Interviewer: The starting design is a 64-residue minibinder against the UPF0102 protein NCTC11923_02279 from Actinomyces.

The target sequence is: MEACSPRNSGDRAHEKDRDKDAVGRRGEDLAAAYLGDIGWHVLERNWRPGQGLRGELDIVALEARDTGPGTLVIVEVKTRSSLRLGPPSAGIDARKLARLRALAGAWTTTREVRHGGLRIDVISILLRSGAPALLRHHRGVGL

The binder starts as: MSADVDDDDEVLVRRGGRRRWMLVRELRRYGIRIIRDPDGDLVVVDEPDADPSLDAVPPLRRRR

A model of the two together, with the target as the first chain:
């Protein structure tokens, strides 16, 4: 068990933000590739509404069904690169969940895609140096 | 992406400092799936009930 060391000095706030962006982009790329691999259709990435709402939908995908329209799934992607910790938790607080639902409503209004239902999922990813990435797909968050 | 990892492929797995080869289909009973990303790197997919004591590591060994 490795002991956690405090961070050393050096104000690198701007570099930390760029590192987080790169980690997030890698995680979203992996999540999209995973969704394609399991037969889902990725319809949108990093979508922002035009007016009235704040925020972004990471991935909008259609989960295929044998019969009938597929399920429209909003996939929130959470990514971490720390070797000491497992993947991020699947938890989404109530305010974020309400925002995601509002954004999904706006998306469906502007895109008019046929679907048989709407769901929110979380994909949590741990990027590991020298080991495979660890991915968890949590279906139906906030039900 | 239909040609990923076969059920009869083996993956090296570590548990408690020990290593052994396990079949990909065997890992599914422990809630663990193995896929490849587009670059060919392995991705370990844990289902919610995955056994946290198992860690799949490279390499993958294909059936003949």
């Amino acid at each position: 068990m490795e002991a956690c060391s405090p961070r050393n000095s050096g104000d690198r706030a701007h570099e930390k933000d760029r590192d987080k962006d790169a980690v997030g982009r890698r995680g979203e790329d992996l999540a999209a590739a995973y969704l394609g691999d399991i037969g889902w259709h990725v319809l949108e990435r990093n979508w922002r509404p035009g007016q009235g709402l704040r925020g972004e939908l990471d991935i909008v995908a259609l989960e295929a069904r044998d019969t009938g329209p597929g399920t429209l799934v909003i996939v929130e992607v959470k990514t971490r690169s720390s070797l000491r910790l497992g993947p991020p938790s699947a938890g989404i607080d109530a305010r974020k969940l309400a925002r995601l639902r509002a954004l999904a409503g706006a998306w469906t209004t502007t895109r008019e895609v046929r679907h048989g239902g709407l769901r929110i999922d979380v994909i949590s990813i741990l990027l590991r140096s020298g080991a495979p990435a660890l991915l968890r797909h949590h279906r139906g968050v906030g039900l | 992406m239909s040609a990923d990892v076969d059920d009869d492929d083996e993956v090296l797995v570590r548990r408690g400092g020990r290593r052994r080869w396990m079949l990909v289909r065997e890992l599914r009973r422990y809630g663990i799936r193995i896929i490849r990303d587009p670059d060919g790197d392995l991705v370990v997919v844990d289902e919610p009930d995955a056994d946290p004591s198992l860690d799949a590591v490279p390499p993958l060994r294909r059936r003949r």

How does it sit on the target?

Designer: The prediction doesn't settle on a position for it. Structures and outcomes alike are computed here, with no assay behind them. Each design is built on, and compared with, the best so far, called the template. For now, that is the starting design.

Interviewer: Tell me whether Leu42His with Val45Thr affects how the binder binds the target.

Designer: It seems to: predicted binding weakens. Both substitutions make the binder's fourth strand more polar, which may remove useful hydrophobic surface, though there is no reliable pose to confirm that. The template stays.

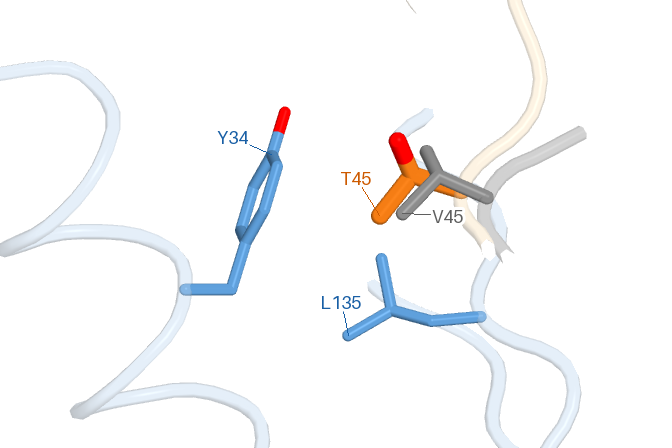
Binder Val45Thr near target Tyr34 and Leu135, with the old side chain gray, the new one orange and target residues blue. Throughout, dashed lines are the polar contacts of just the one model drawn; the text counts only contacts that most of the models share.

Interviewer: Is the variant with Leu42Val and Ala56Glu worth pursuing for binding?

Designer: No, it is predicted to bind worse. It shortens a fourth-strand side chain and adds a negative charge to a loop. The binder's placement remains uncertain, so I can't say which matters.

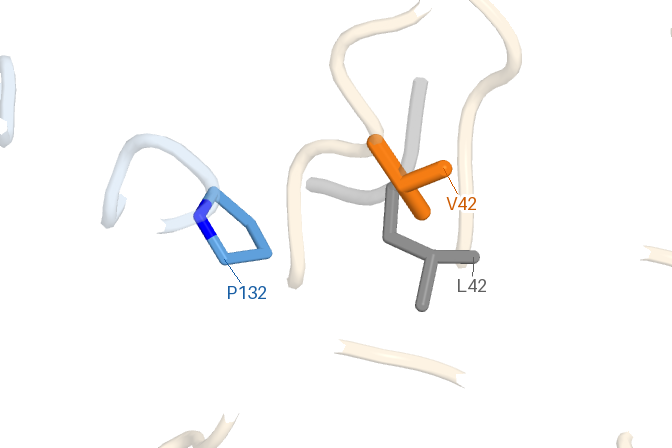
Binder Leu42Val beside target Pro132.

Interviewer: Could Asp4His cost the binder some of its grip?

Designer: No, the modelled grip stays about as before. This removes an acid from the loop near the binder's N-terminus, and the histidine finds no lasting partner on the target. It isn't carried forward.

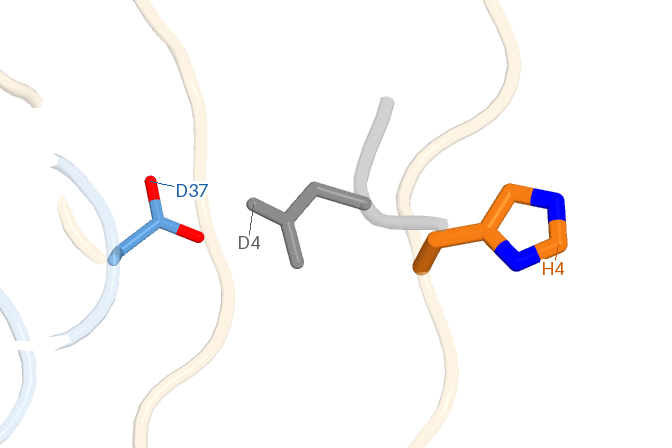
Binder Asp4His, shown with target Asp37.

Interviewer: Can I order Val43Trp without worrying about losing binding?

Designer: No, binding is expected to drop. A large double ring replaces a compact side chain well suited to the fourth strand. Bulk could be the problem, but neither version has a dependable pose.

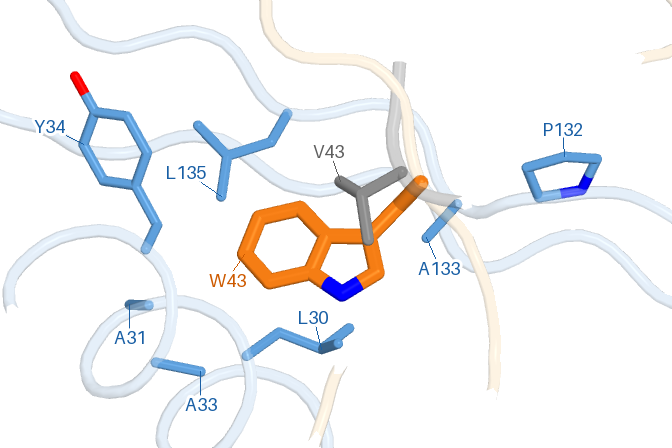
Binder Val43Trp with nearby target residues, including Leu30, Tyr34 and Ala133.

Interviewer: Is the interaction likely to be reinforced by Ala56Asp?

Designer: No, the prediction has it undermined. Both designs with an acid at this binder loop position fare worse, so negative charge may be unwelcome there. No trustworthy contacts show why.

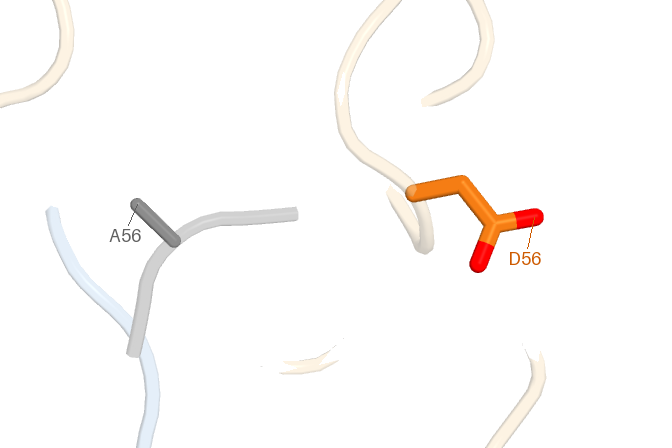
Binder Ala56Asp, with the old binder laid onto the new pose and no target residue close enough to draw.

Interviewer: In which direction do Val43Phe and Val44Leu push binding?

Designer: Downward, as computed. Valine branches close to the backbone and favors strands, so replacing two neighbors with larger residues may unsettle the fourth strand. The pose is still unresolved.

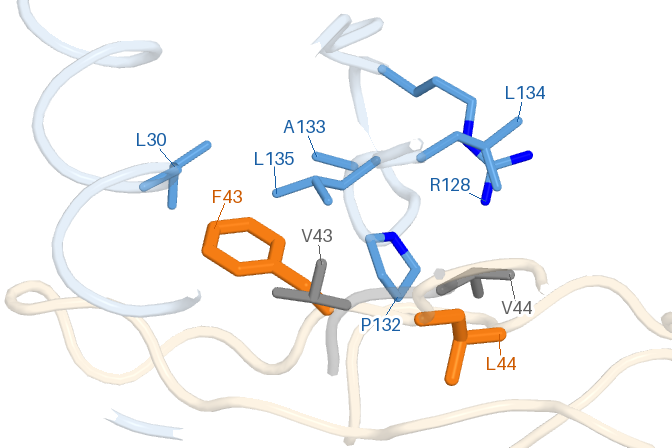
Binder Val43Phe and Val44Leu with target residues including Leu30, Pro132 and Leu134.

Interviewer: Do Pro38Glu and Pro58Ile affect binding?

Designer: They seem to: modelled binding weakens. Proline restricts the backbone, and losing it from two binder loops could make them floppier. Without a settled pose, that is only an inference.

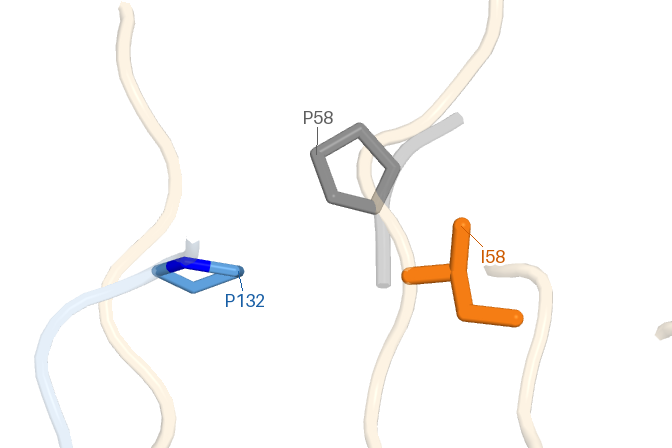
Binder Pro58Ile beside target Pro132.

Interviewer: Is Val45Leu worth pursuing?

Designer: No, it binds worse in the prediction. Leucine keeps this fourth-strand position hydrophobic but changes its length and branching. That suggests shape matters too, although the binder still has no clear placement.

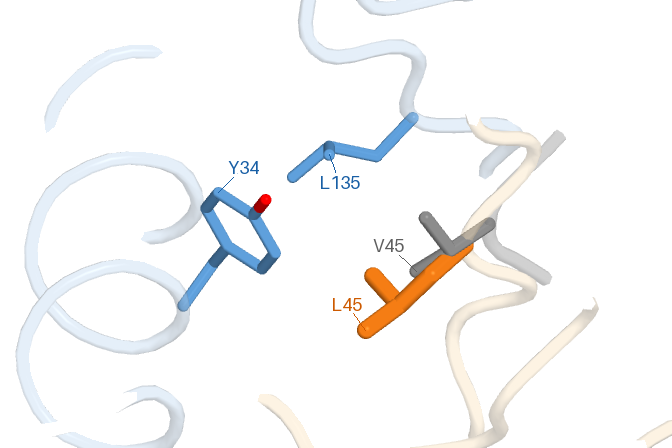
Binder Val45Leu near target Tyr34 and Leu135.

Interviewer: Could Leu42Val with Asp55Gln cost some grip?

Designer: Yes, the predicted grip loosens. The strand side chain shrinks and a loop loses a negative charge, with no firm pose to interpret. Both designs containing Leu42Val carry another substitution, so its own effect is unknown.

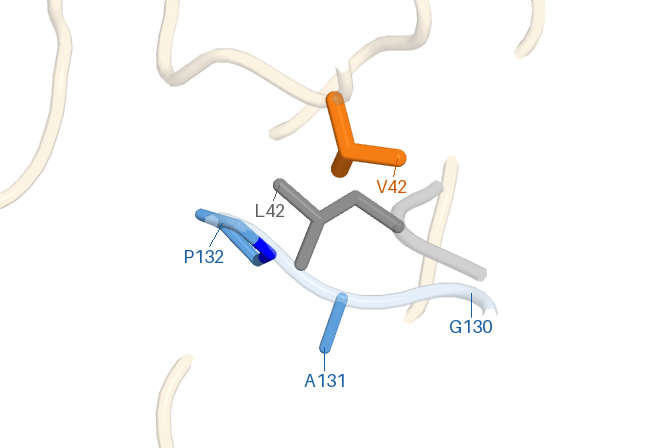
Binder Leu42Val near target Gly130, Ala131 and Pro132, with the old binder laid onto the new pose.

Interviewer: Can I order Ile35Gln with Val45Tyr and expect to keep binding?

Designer: No, computed binding drops. The third strand trades a hydrophobic residue for a polar one, and the fourth gains a bulky ring. Either could hurt, and the pose is too uncertain to decide.

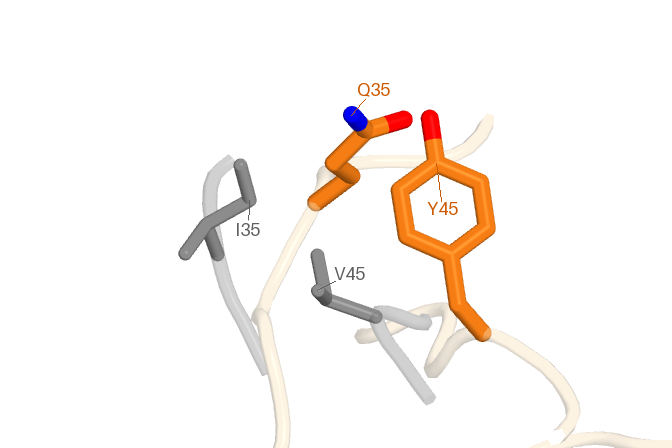
Binder Ile35Gln and Val45Tyr, with the old binder laid onto the new pose and no target residue within drawing range.

Interviewer: Is Ala3Asp likely to reinforce the interaction?

Designer: No, it is predicted to leave it much as it is. Another acid joins the binder's already acidic N-terminal loop, and no definite pose emerges. The starting design remains the template.

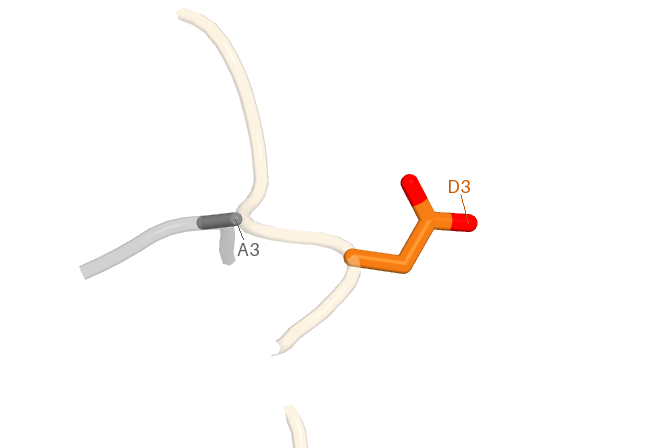
Binder Ala3Asp, with the old binder laid onto the new pose and no target residue near enough to show.

Interviewer: Which way does Asp46Leu push binding?

Designer: Upward, by a large predicted margin, and the binder now has a defined pose. Its Leu46, in the fourth strand, rests against target Leu134 and Arg136 and forms a backbone-to-backbone hydrogen bond with target Leu135, pairing strand with strand.

Aspartate might look like the natural partner for an arginine, but it is costly to bury. Leucine can cover both the target's leucine and the hydrocarbon stem of its arginine, which plausibly shelters the backbone pairing. This design becomes the template.

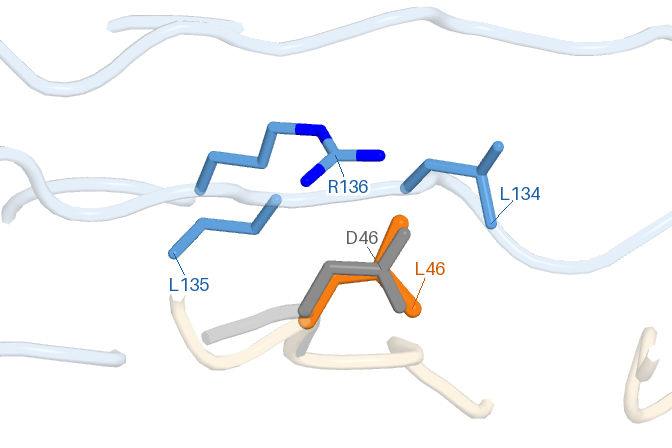
Binder Asp46Leu with target Leu134, Leu135 and Arg136.

Interviewer: Tell me whether Pro38Met with Ala56Val affects binding.

Designer: It seems to: predicted binding improves. Both sit in binder loops. Pro38 lies against target Ala33, whereas the methionine has no consistent contact. Ala56 only grazes target Arg128 and Pro132, whereas Val56 hydrogen-bonds to that arginine through its backbone. Valine may hold the loop in a helpful shape, but the two effects can't be separated. Both substitutions join the template.

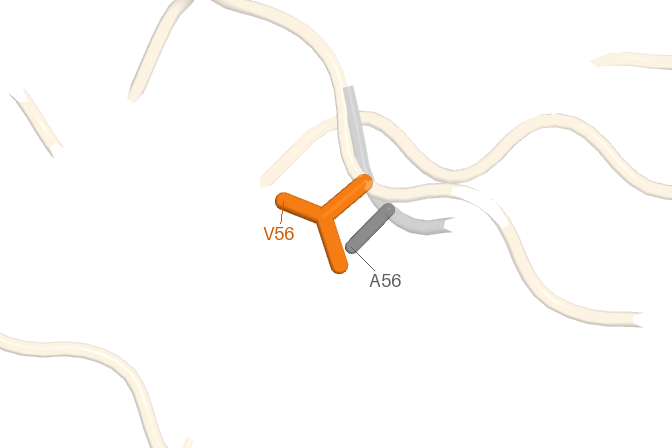
Binder Ala56Val, with no target residue close enough to draw.

Interviewer: Is the variant with Leu42Pro and Pro58Ala worth pursuing?

Designer: Not for binding, which is about unchanged in the prediction. Proline at binder position 42 meets target Pro132 as leucine does. In the loop, binder Pro58 nestles against target Ala131 and Pro132, while alanine only brushes the latter. This patch appears fairly tolerant, unless the substitutions offset each other. Neither is kept.

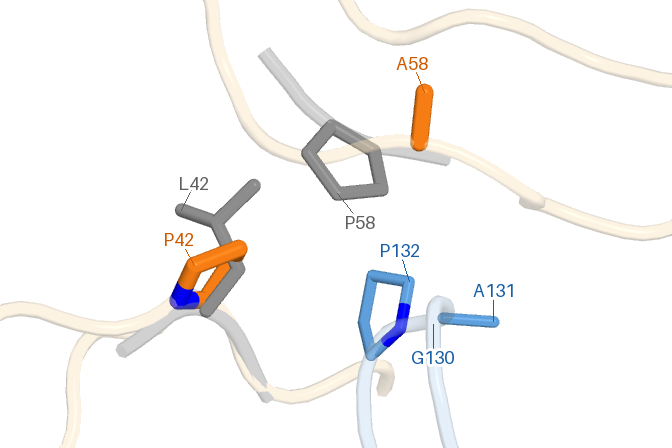
Binder Leu42Pro and Pro58Ala near target Gly130, Ala131 and Pro132.

Interviewer: Could Leu46Lys with Asp55His cost the binder some grip?

Designer: Yes, the modelled grip loosens sharply. Binder Lys46 keeps the backbone bond to target Leu135, but gives up the packing against Leu134 and puts a positive charge beside target Arg136. Binder Asp55 has a salt bridge to target Arg128 that histidine doesn't replace, and the bond from binder Val56 to that arginine also goes. Repulsion and lost contacts probably both contribute. The template stays.

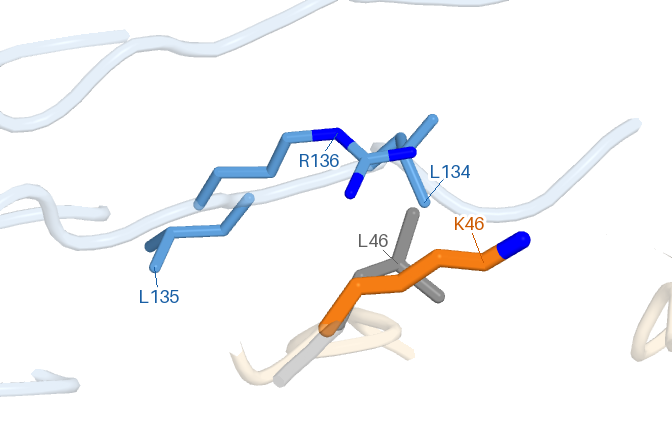
Binder Leu46Lys with target Leu134, Leu135 and Arg136.

Interviewer: Can I order Val56Tyr without worrying about binding?

Designer: No, expect a large drop in predicted binding. The backbone hydrogen bond to target Arg128 disappears, and the tyrosine merely skims target Arg128, Gly130 and Ala131. Elsewhere, binder Ile35 loses contact with target Asp37, so accommodating the ring may shift the binder beyond this loop. Valine is retained.

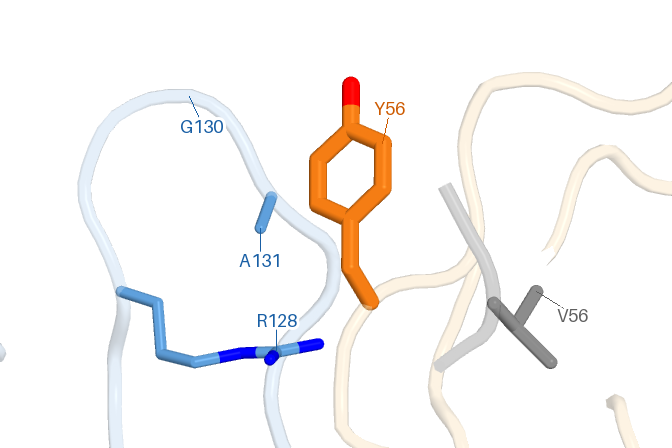
Binder Val56Tyr near target Arg128, Gly130 and Ala131.

Interviewer: Are Ile35Leu and Val44Phe likely to reinforce the interaction?

Designer: No, they are predicted to undermine it badly, and the contacts don't explain why. Binder position 35 still touches target Tyr34 and Asp37. Position 44 still lies against target Pro132 and Leu134, with backbone bonds to Ala133 and Leu135. Binder Asp39 even gains a salt bridge to target Arg26, and binder Leu42 a backbone bond to target Ala133. Losing two strand-favoring, beta-branched residues may carry a cost. Neither substitution is kept.

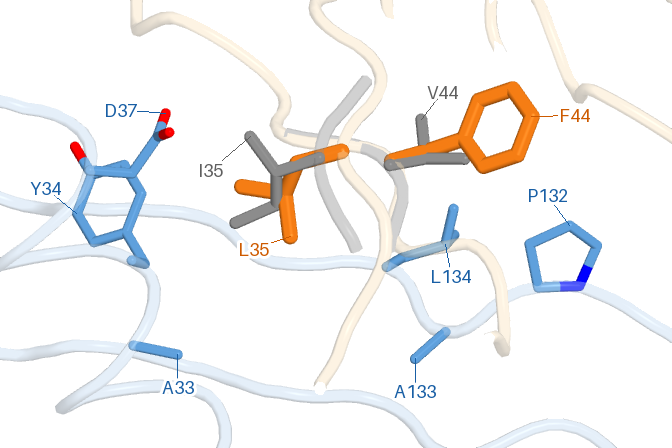
Binder Ile35Leu and Val44Phe with target residues including Tyr34, Asp37, Pro132 and Leu134.

Interviewer: In which direction do Leu42Gly and Val45Trp push binding?

Designer: Steeply downward in the prediction, and the defined pose is lost. In the template, binder Leu42 covers target Pro132, and binder Val45 fits against target Tyr34 and Leu135. Glycine removes a side chain and frees the backbone, while tryptophan may be too big for the space between the target's helix and strand. The template is unchanged.

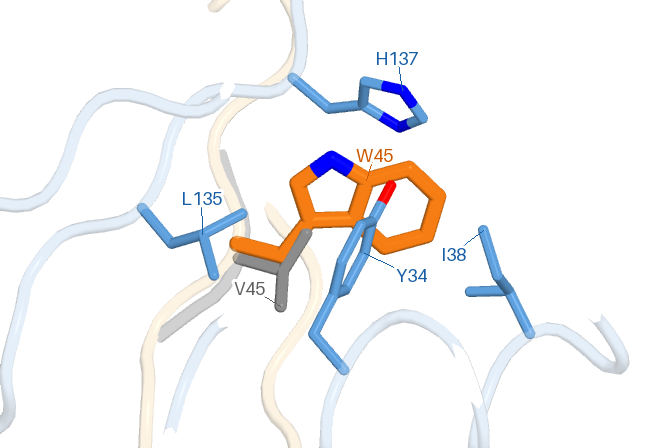
Binder Val45Trp with target Tyr34, Ile38, Leu135 and His137.

Interviewer: Tell me whether Asp41Arg with Val57Glu affects binding.

Designer: It seems to: computed binding improves, though the contacts offer no clear reason. Binder Asp41, on the fourth strand, hardly reaches target Arg26, and its replacement brings a like charge close to it, which is normally unfavorable. Binder loop position 57 just brushes target Pro132 as either valine or glutamate. The bond from binder Val56 to target Arg128 is lost, so it appears dispensable. Both substitutions are carried forward.

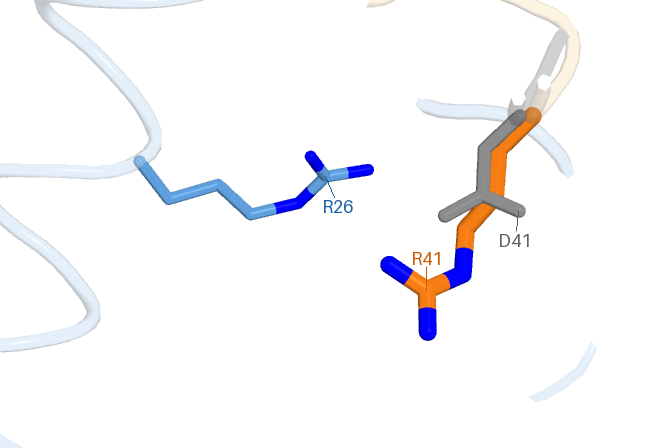
Binder Asp41Arg beside target Arg26.

Interviewer: Which design is best overall?

Designer: That one, combining Pro38Met, Asp41Arg, Asp46Leu, Ala56Val and Val57Glu. It is predicted to bind far better than the start, with a confidently modelled interface.

Its sequence is: MSADVDDDDEVLVRRGGRRRWMLVRELRRYGIRIIRDMDGRLVVVLEPDADPSLDVEPPLRRRR

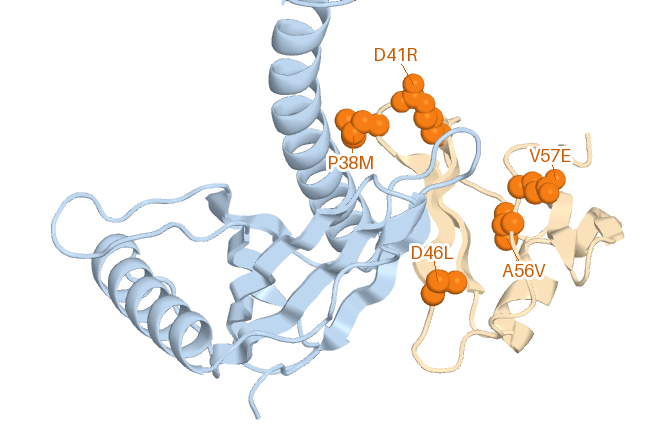
The final complex, with the target pale blue, the binder pale orange and side chains that differ from the start as orange spheres.

Interviewer: What does this target want from a binder?

Designer: The predictions favor a hydrophobic strand paired with the target's strand at Ala133 to Arg136. Binder Val44 and Leu46 supply the backbone hydrogen bonds, and leucine at 46, against target Leu134 and Arg136, is the only gain traced to a single substitution. Compact, beta-branched residues appear to suit the rest of this core: binder Val43 against target Leu30 and Ala133, Val44 against target Pro132 and Leu134, Val45 against target Tyr34 and Leu135, and Ile35 against target Tyr34. Binder Leu42 and Pro58 meet target Pro132 and seem more adaptable.

Around the core, the modelled salt bridges join binder Arg33 to target Asp37, binder Asp37 and Asp39 to target Arg26, and binder Asp55 to target Arg128. The binder's Met38 with Val56, and Arg41 with Glu57, are supported only as pairs.

On the binder, the predictions argue against aspartate at 46, and probably lysine too, against larger side chains at 43 to 45, and against aspartate or tyrosine at 56. Several of those warnings rest on paired substitutions or uncertain poses. The firmest preferences are leucine over aspartate at 46 and valine over tyrosine at 56.